# Shaping a minibinder against a Halohasta universal stress protein

The starting design was an 85-residue minibinder that laid two helices against a nucleotide-binding universal stress protein (UspA family) from Halohasta. All structures and binding effects described here were computed rather than measured, and may be mistaken.

Target sequence: MTSDELLSRPVVPISGPEDAEATYNALVAHTDPADCRPLVLHVIVDTEGSDSINAQYQHANDACEQFKSRAAADGMIVGTEIRYGKPVSETIIDVAEEYNGSSIVFCSRDDGAWFDLLLGGVRTALITKSKRPVVMLPVDEDY

Starting binder sequence: SERRLREFFFEWLTRAQIFLRERGQPISNEEPVEYAGKFDALMKDHPERIEAVIKKHGAEGDVNELPDDVFEGLTRDMLALLRSV

Backbone model:
């Protein structure tokens, strides 16, 4: 599988609006916007002490729309999905199956929320249970 | 209580988005935000109206276990309730 095929339909989990620009930049460092149709996914995690339901959906929508707006400037067609589900890893896998994703892609700075996501059980579960490639794109902002 | 109703909303809306998309009736990304706001208001001011819909459709447990025909009725009534707020 070439990198063009691998990144043709990526499922791209994103934790919040603050990660959208960096995630987009990491993705297009490895593929042309015209050759990539990502599905940007936010998984809501509702824990004790969480914000209102409305605030959580606003946060999720803001994350997805910030990526989509940035991508639209370069002509990329972006799908977005907001999902609730436990555990997070199985939700990501289910979305990737529904979308027929070419891969599950984490594109983040090393100090971002995606590193924390991969440190828990989510990374192990994705690697062992996903039938689709799981890709971490290099943090390459200084090159 | 509130925790149970929050879990219901998250689970219900997630399945409803999938359900409606499969039937050619997808909702826009803005609609979940709108529905979430209305659900928050109902939980605060009139939770009994939410509980009545849940009880009517036997949805007190895991909403994902509901047969499709029951889930369809639940979704119709929930959307009607939310749109009335």
């Amino acid at each position: 599988m070439t990198s063009d095929e691998l990144l043709s339909r990526p499922v791209v989990p994103i934790s919040g609006p603050e990660d959208a620009e960096a995630t987009y930049n990491a993705l297009v460092a490895h593929t042309d916007p015209a050759d990539c149709r990502p599905l940007v996914l936010h998984v809501i995690v509702d824990t004790e002490g969480s914000d209102s339901i409305n605030a959580q959906y606003q946060h999720a929508n803001d994350a997805c729309e910030q990526f989509k707006s940035r991508a639209a400037a370069d002509g990329m067609i972006v799908g977005t999905e907001i999902r609730y589900g436990k555990p997070v890893s199985e939700t990501i896998i289910d979305v990737a199956e529904e979308y027929n994703g070419s891969s599950i892609v984490f594109c983040s700075r090393d100090d971002g929320a995606w590193f924390d996501l991969l440190l828990g059980g989510v990374r192990t579960a994705l690697i062992t249970k996903s039938k689709r490639p799981v890709v971490m794109l290099p943090v390459d902002e200084d090159y | 209580s509130e925790r149970r109703l929050r879990e219901f909303f998250f689970e219900w809306l997630t399945r409803a988005q999938i359900f409606l998309r499969e039937r050619g009736q997808p909702i826009s990304n803005e609609e979940p935000v709108e529905y979430a706001g209305k659900f928050d208001a109902l939980m605060k001011d009139h939770p009994e109206r939410i509980e009545a819909v849940i009880k009517k459709h036997g949805a007190e447990g895991d909403v994902n276990e509901l047969p499709d025909d029951v889930f369809e009725g639940l979704t119709r009534d929930m959307l009607a309730l939310l749109r009335s707020v």

Binder helix 1 ran from the target's Asp46 loop, past Tyr84, to the strand carrying Glu81 and Arg83. Binder helix 2 lay along the target helix bearing Ile53, Asn54 and Tyr57. Below, target residues are labelled as such, and all others belong to the binder.

## The Asp46 loop and the Tyr57 face of the target

The first design combined R6L and E7Q, and predicted affinity fell sharply. On helix 1, Arg6 had formed a salt bridge with target Asp46 and a hydrogen bond to the backbone of target Asp51, while Glu7 had hydrogen-bonded to target Tyr84. No reliable pose emerged, but leucine's inability to make arginine's polar contacts offered a plausible reason.

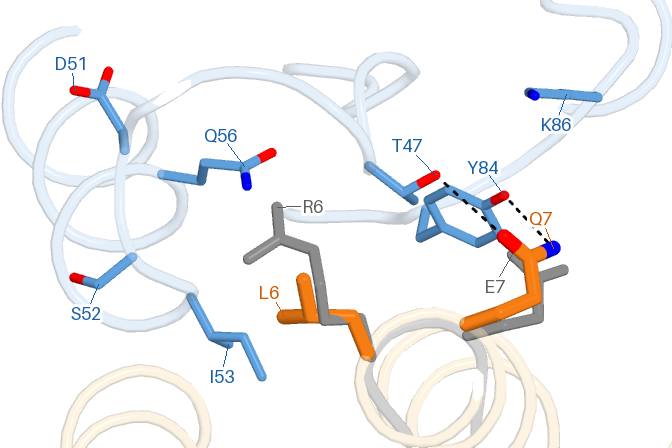
R6L and E7Q near target Asp51, Ile53 and Tyr84, with old side chains gray, new ones orange and target residues blue. Dashes in these pictures mark polar contacts in a single prediction; the text goes by what most predictions agree on, which may be fewer bonds.

With Q17Y and A36L, predicted affinity also fell far below the start. Gln17 had only grazed target Ile82, whereas Ala36 on helix 2 had nestled against target Ile53, Asn54 and Tyr57. The binder could not be placed with confidence, perhaps because leucine needed more room than alanine's methyl group.

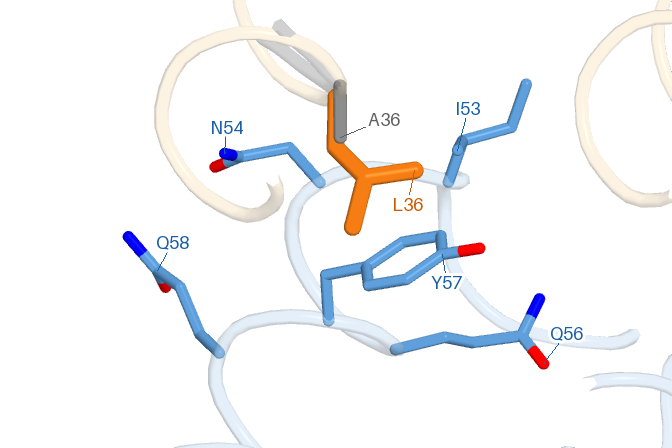
A36L overlaid on the earlier pose, beside target Ile53, Asn54 and Tyr57.

P32W with A36W brought a steep fall in predicted affinity. Pro32 and Ala36, a helical turn apart, had both rested on target Tyr57. The new pose was uncertain, but bulky indole rings here would probably hold the helix away from the target.

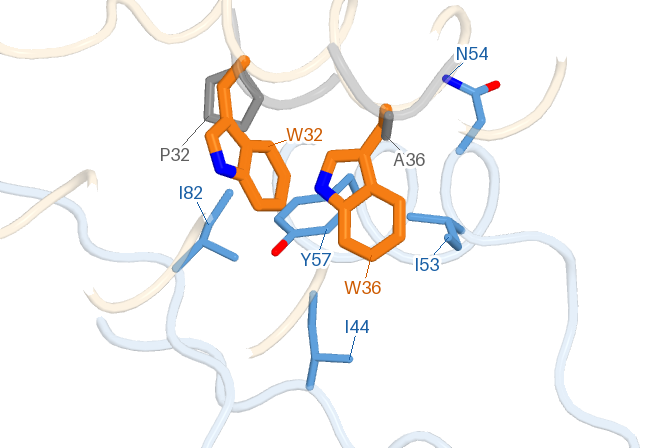
P32W and A36W overlaid on the earlier pose, near target Ile53, Tyr57 and Ile82.

Next came F10W and I18Y, and predicted affinity fell a long way. Trp10 kept phenylalanine's contacts with target Ile44, Asp46, Ile53, Tyr57 and Tyr84 and reached target Gln56. Tyr18, however, lost isoleucine's packing against target Arg83, and Thr14 lost its hydrogen bond to the backbone of target Tyr84. Either larger ring may have unsettled helix 1.

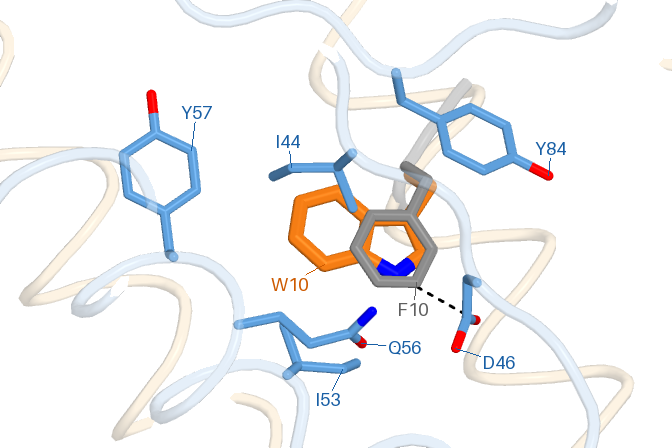
F10W among target Ile44, Gln56, Tyr57 and Tyr84.

When F10L was paired with Q17R, predicted affinity rose. Leu10 gave up target Ile53 but kept the other packing partners, and Arg17 hydrogen-bonded to the backbone of target Ile82, which glutamine had scarcely reached. An easier fit, the new bond or both could have helped. Both changes were carried forward in the running best.

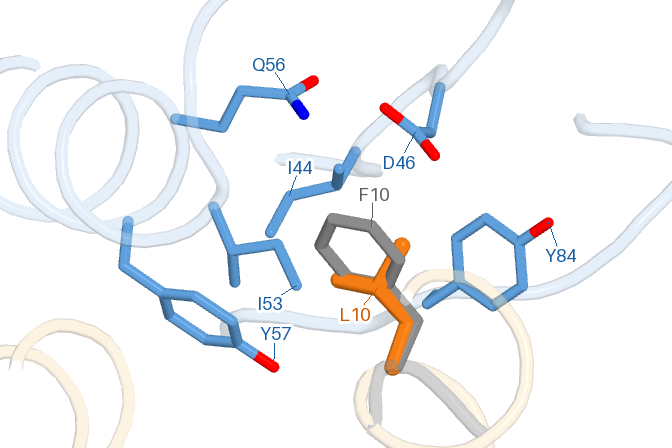
F10L among target Ile44, Asp46, Tyr57 and Tyr84.

## Along both binder helices

Adding R3F and I18L to the running best made predicted affinity fall. Arg3 had leaned on target Thr47, whereas Phe3 merely brushed target Asp46. Leu18 still lay against target Arg83, but on helix 2, Asp40 lost its hold on target Ile53. Removing a positive charge beside the target's acidic loop may have contributed.

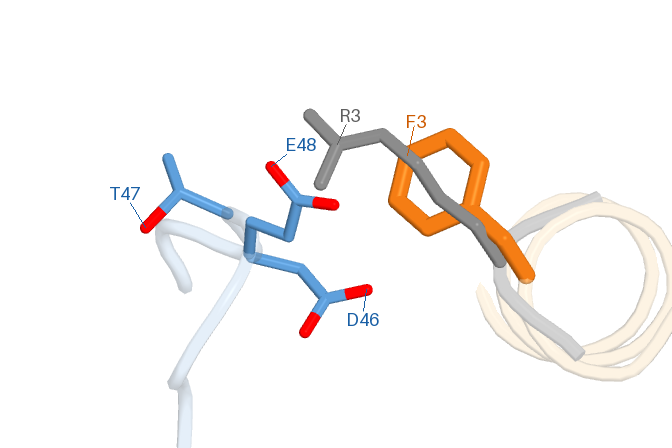
R3F beside target Asp46, Thr47 and Glu48.

F9Y and R17G followed, with a large fall in predicted affinity. Phe9 had packed against target Ile53, and Arg17 had bonded to the backbone of target Ile82. Without a dependable pose the cause stayed open: tyrosine's hydroxyl might have been costly to bury, and glycine both removes a side chain and tends to destabilize helices.

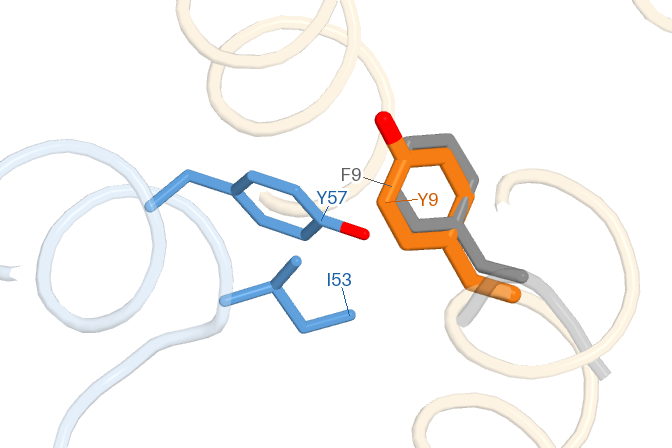
F9Y next to target Ile53 and Tyr57.

For L10Y with M43I, predicted affinity fell. Tyr10 touched more of the target than leucine had and hydrogen-bonded to target Asp46, while Ile43 nearly lost methionine's contact with target Ile53. Crowding by the ring or the shorter reach of isoleucine may have outweighed the added contacts.

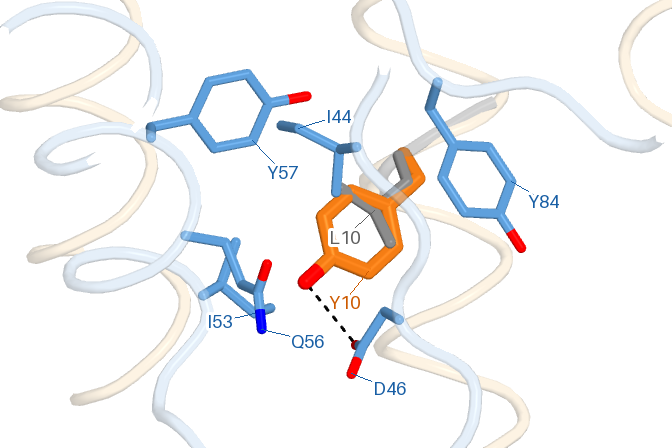
L10Y among target Asp46, Ile53, Gln56 and Tyr57.

The combination of E7Y and D40L made predicted affinity fall steeply. In the running best, Glu7 had formed a salt bridge with target Lys86, and Asp40 had hydrogen-bonded to the backbone of target Ile53 and Asn54. No trustworthy pose was found. Aspartate suits the exposed amide groups at the start of a helix, a role that leucine could not fill.

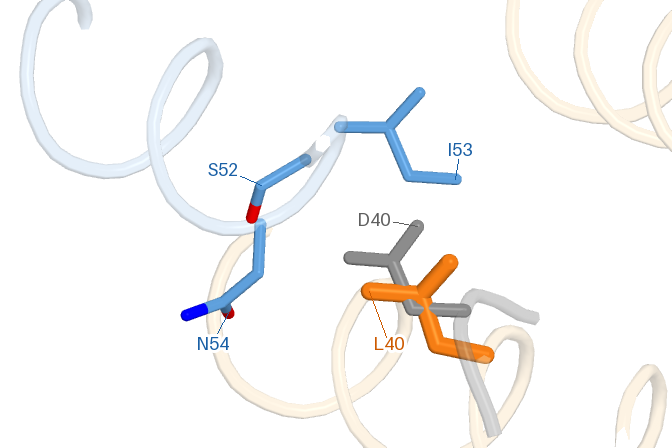
D40L beside target Ser52, Ile53 and Asn54.

A design carrying F9H and V33I showed a large fall in predicted affinity. His9 still met target Ile53, and Ile33 kept valine's contacts while adding target Asn61. Elsewhere, Ala36 no longer packed against target Tyr57, nor Asp40 against target Ile53. These modest shifts hardly explained the size of the fall, though polar histidine may have suited its hydrophobic neighbor poorly.

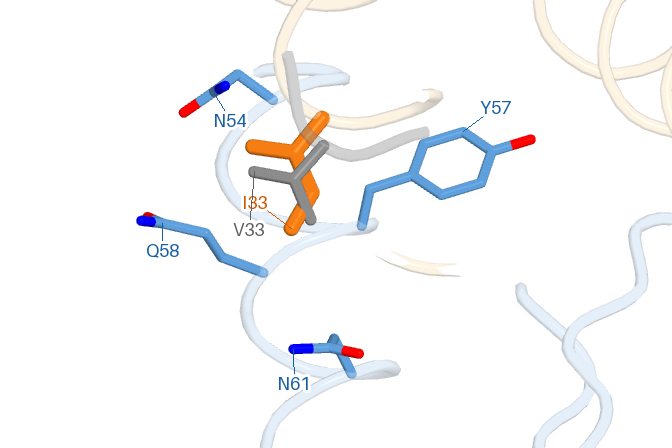
V33I near target Asn54, Tyr57, Gln58 and Asn61.

After R3A and A36E, predicted affinity fell heavily. Arg3 had touched target Thr47 at the rim, and Ala36 had sat close against the target helix. The modelled arrangement was unreliable, but a long, charged glutamate probably fitted badly in alanine's small space.

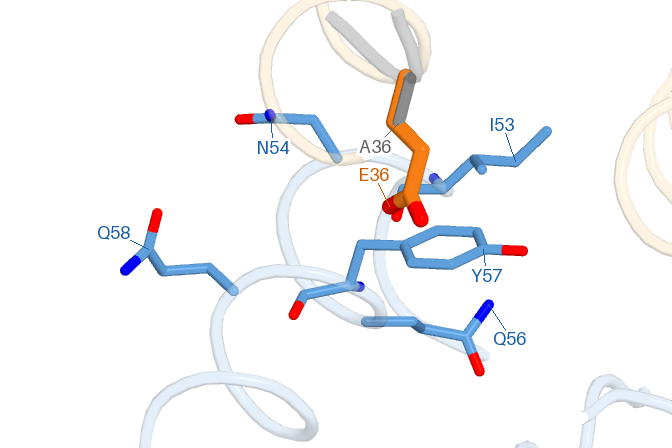
A36E overlaid on the earlier pose, near target Ile53, Asn54 and Tyr57.

L13M and P32A were made together, and predicted affinity rose. Both positions packed against target Tyr57 before and after. Asn29 gained contact with target Ile82, and Asp40 a hydrogen bond to target Ser52. Meanwhile Leu10 left target Tyr57 and Arg17 lost its bond to target Ile82, so that bond appeared dispensable. Flexible methionine and helix-friendly alanine may have let the helices settle around the tyrosine ring. This design became the running best.

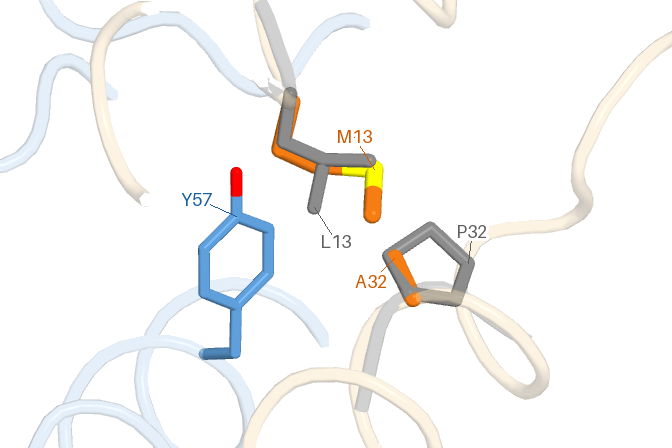
L13M and P32A beside target Tyr57.

## The edges of the interface

I18L with G37A left predicted affinity about the same. Leu18 took over the packing against target Arg83, and Ala37 rested on target Asn54, which glycine had hardly touched. Neither change was kept, but the result suggested that R3F had been the costlier partner when I18L was tried before.

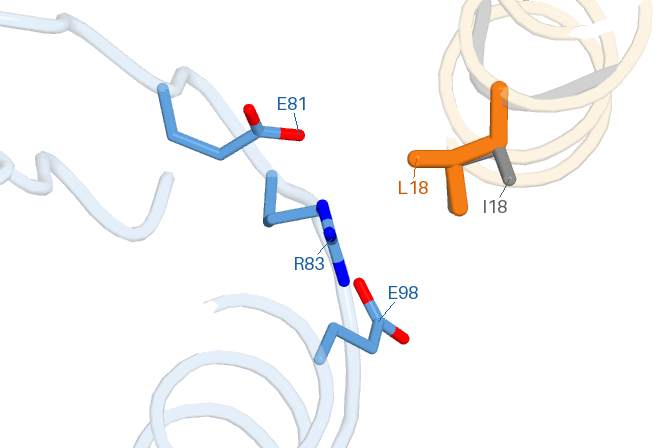
I18L near target Glu81, Arg83 and Glu98.

With E11K and E30I, predicted affinity held steady. Lys11 lay against target Tyr84 as glutamate had, suggesting that this contact depended little on charge. Ile30 removed a negative charge near target Glu65 but only skimmed target Asn61, with which Val33 lost contact. Relieving the apparent repulsion brought no net benefit in this pairing.

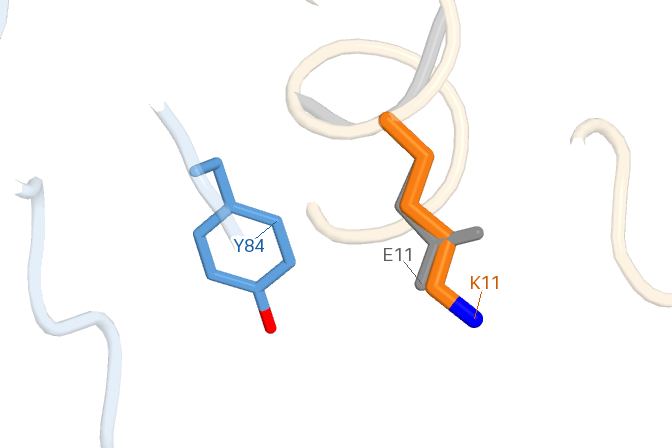
E11K beside target Tyr84.

R6M and N29G produced a fall in predicted affinity. Met6 packed against target Ser52 and Ile53 but lacked arginine's polar links to target Asp46 and Asp51. Gly29 gave up asparagine's hydrogen bond to target Thr80 and its packing against target Ile82. Polar anchors thus disappeared at both ends of the site, and either loss could have mattered.

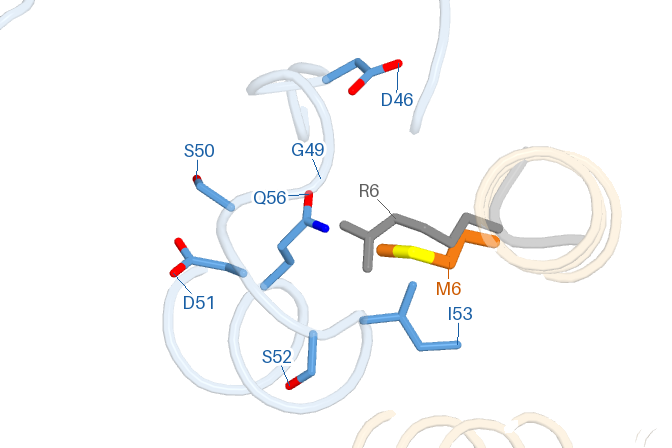
R6M near target Asp46, Asp51, Ser52 and Ile53.

## Around target Asn54

The design with V33Y and A36S roughly matched the running best in predicted affinity. Tyr33 kept valine's backbone hydrogen bond to target Asn54 and its packing against target Tyr57 and Gln58. Ser36 stayed against target Ile53 and Tyr57 and hydrogen-bonded to target Asn54. Serine was apparently small enough for this tight position.

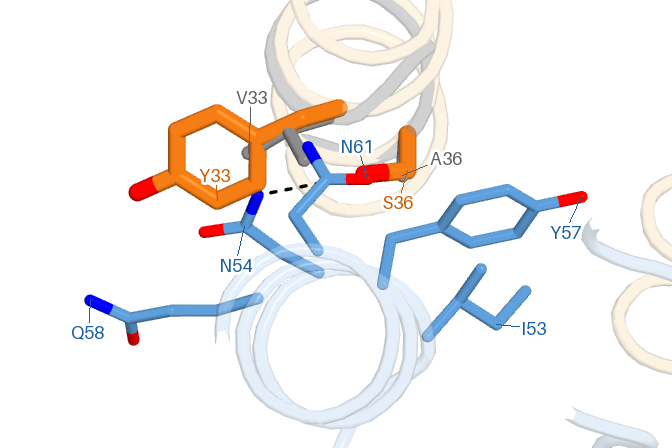
V33Y and A36S along target Ile53, Asn54, Tyr57 and Gln58.

L10M plus V33R scarcely moved predicted affinity. Met10 kept target Asp46 and Tyr84 as partners but lost target Ile44, while Arg33 hydrogen-bonded to target Asn54 and Gln58. Asp40 lost its bond to target Ser52. Gains and losses may have cancelled, and position 33 again seemed to have room for a large side chain.

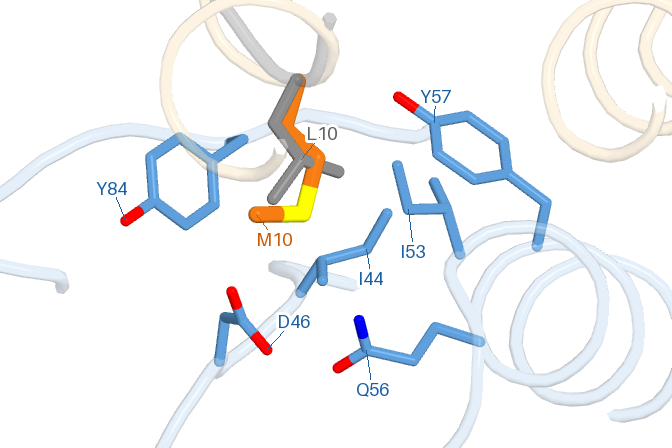
L10M among target Ile44, Asp46 and Tyr84.

E11K returned alongside G37D, and predicted affinity was essentially unchanged. Lys11 again preserved the contact with target Tyr84. Asp37 met target Asn54 more fully than glycine had, while the bond from Asp40 to target Ser52 disappeared. Both changed positions seemed tolerant, and the running best stayed as it was.

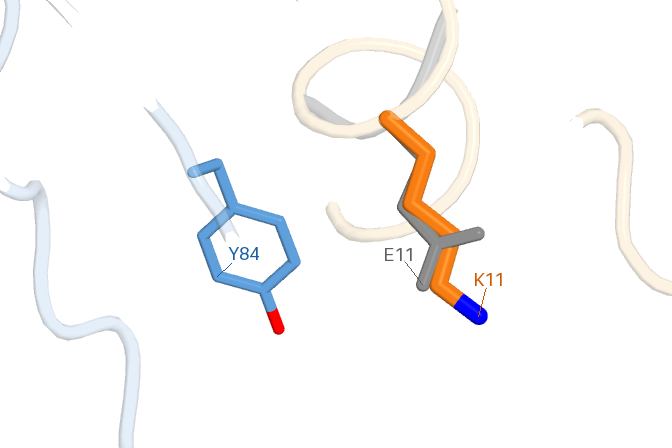
E11K next to target Tyr84.

With R21P and D40E, predicted affinity fell sharply. Pro21 lost arginine's salt bridge to target Glu81 and may have distorted helix 1. Glu40 retained aspartate's hydrogen bonds, but its extra length could have displaced its neighbors: Arg6 lost its links to target Asp46 and Asp51, and Met43 left target Ile53. The two effects could not be separated.

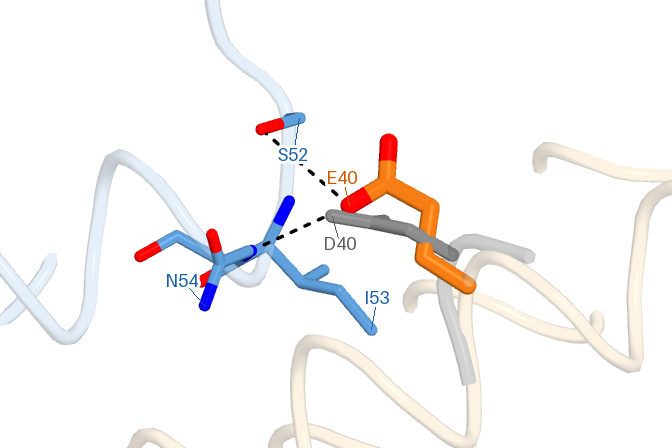
D40E beside target Ser52, Ile53 and Asn54.

## The whole interface

The best design overall carried F10L, L13M, Q17R and P32A, and its predicted affinity stood far above that of the start.

Final binder sequence: SERRLREFFLEWMTRARIFLRERGQPISNEEAVEYAGKFDALMKDHPERIEAVIKKHGAEGDVNELPDDVFEGLTRDMLALLRSV

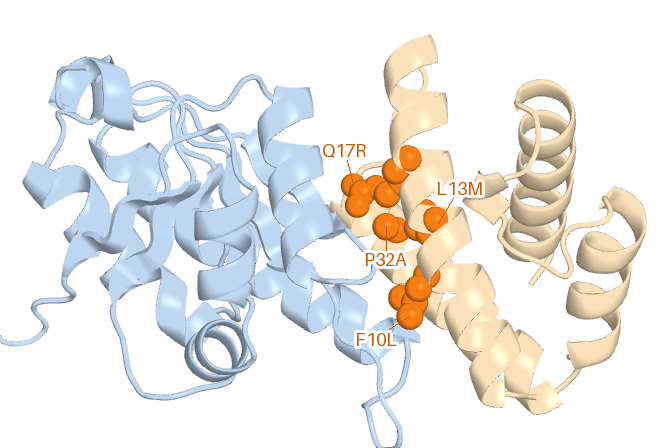
The final complex, with the target pale blue, the binder pale orange and side chains that differ from the start as orange spheres.

Because changes always came in pairs, preferences at single positions remained inferences. The predictions favored a close-fitting hydrophobic center: Phe9, Phe39 and Met43 against target Ile53, Met13 and Ala32 against target Tyr57, and a small residue, alanine or serine, at position 36 touching both. At position 10, beside target Asp46 and Tyr84, designs with leucine or methionine fared better than those with aromatic rings.

Around that center, the predictions favored keeping complementary polar side chains: Arg6 for target Asp46, Glu7 for target Tyr84 and Lys86, Arg21 for target Glu81, Asn29 for target Thr80, and Asp40 for the backbone at the start of the target helix. Positions 11, 30, 33 and 37 accepted quite different side chains in at least some pairings, and position 18 accepted leucine. The predictions disfavored designs that put bulk at position 36, made the ring at position 9 more polar, traded polar anchors for hydrophobic residues, or introduced glycine or proline at helical contact positions.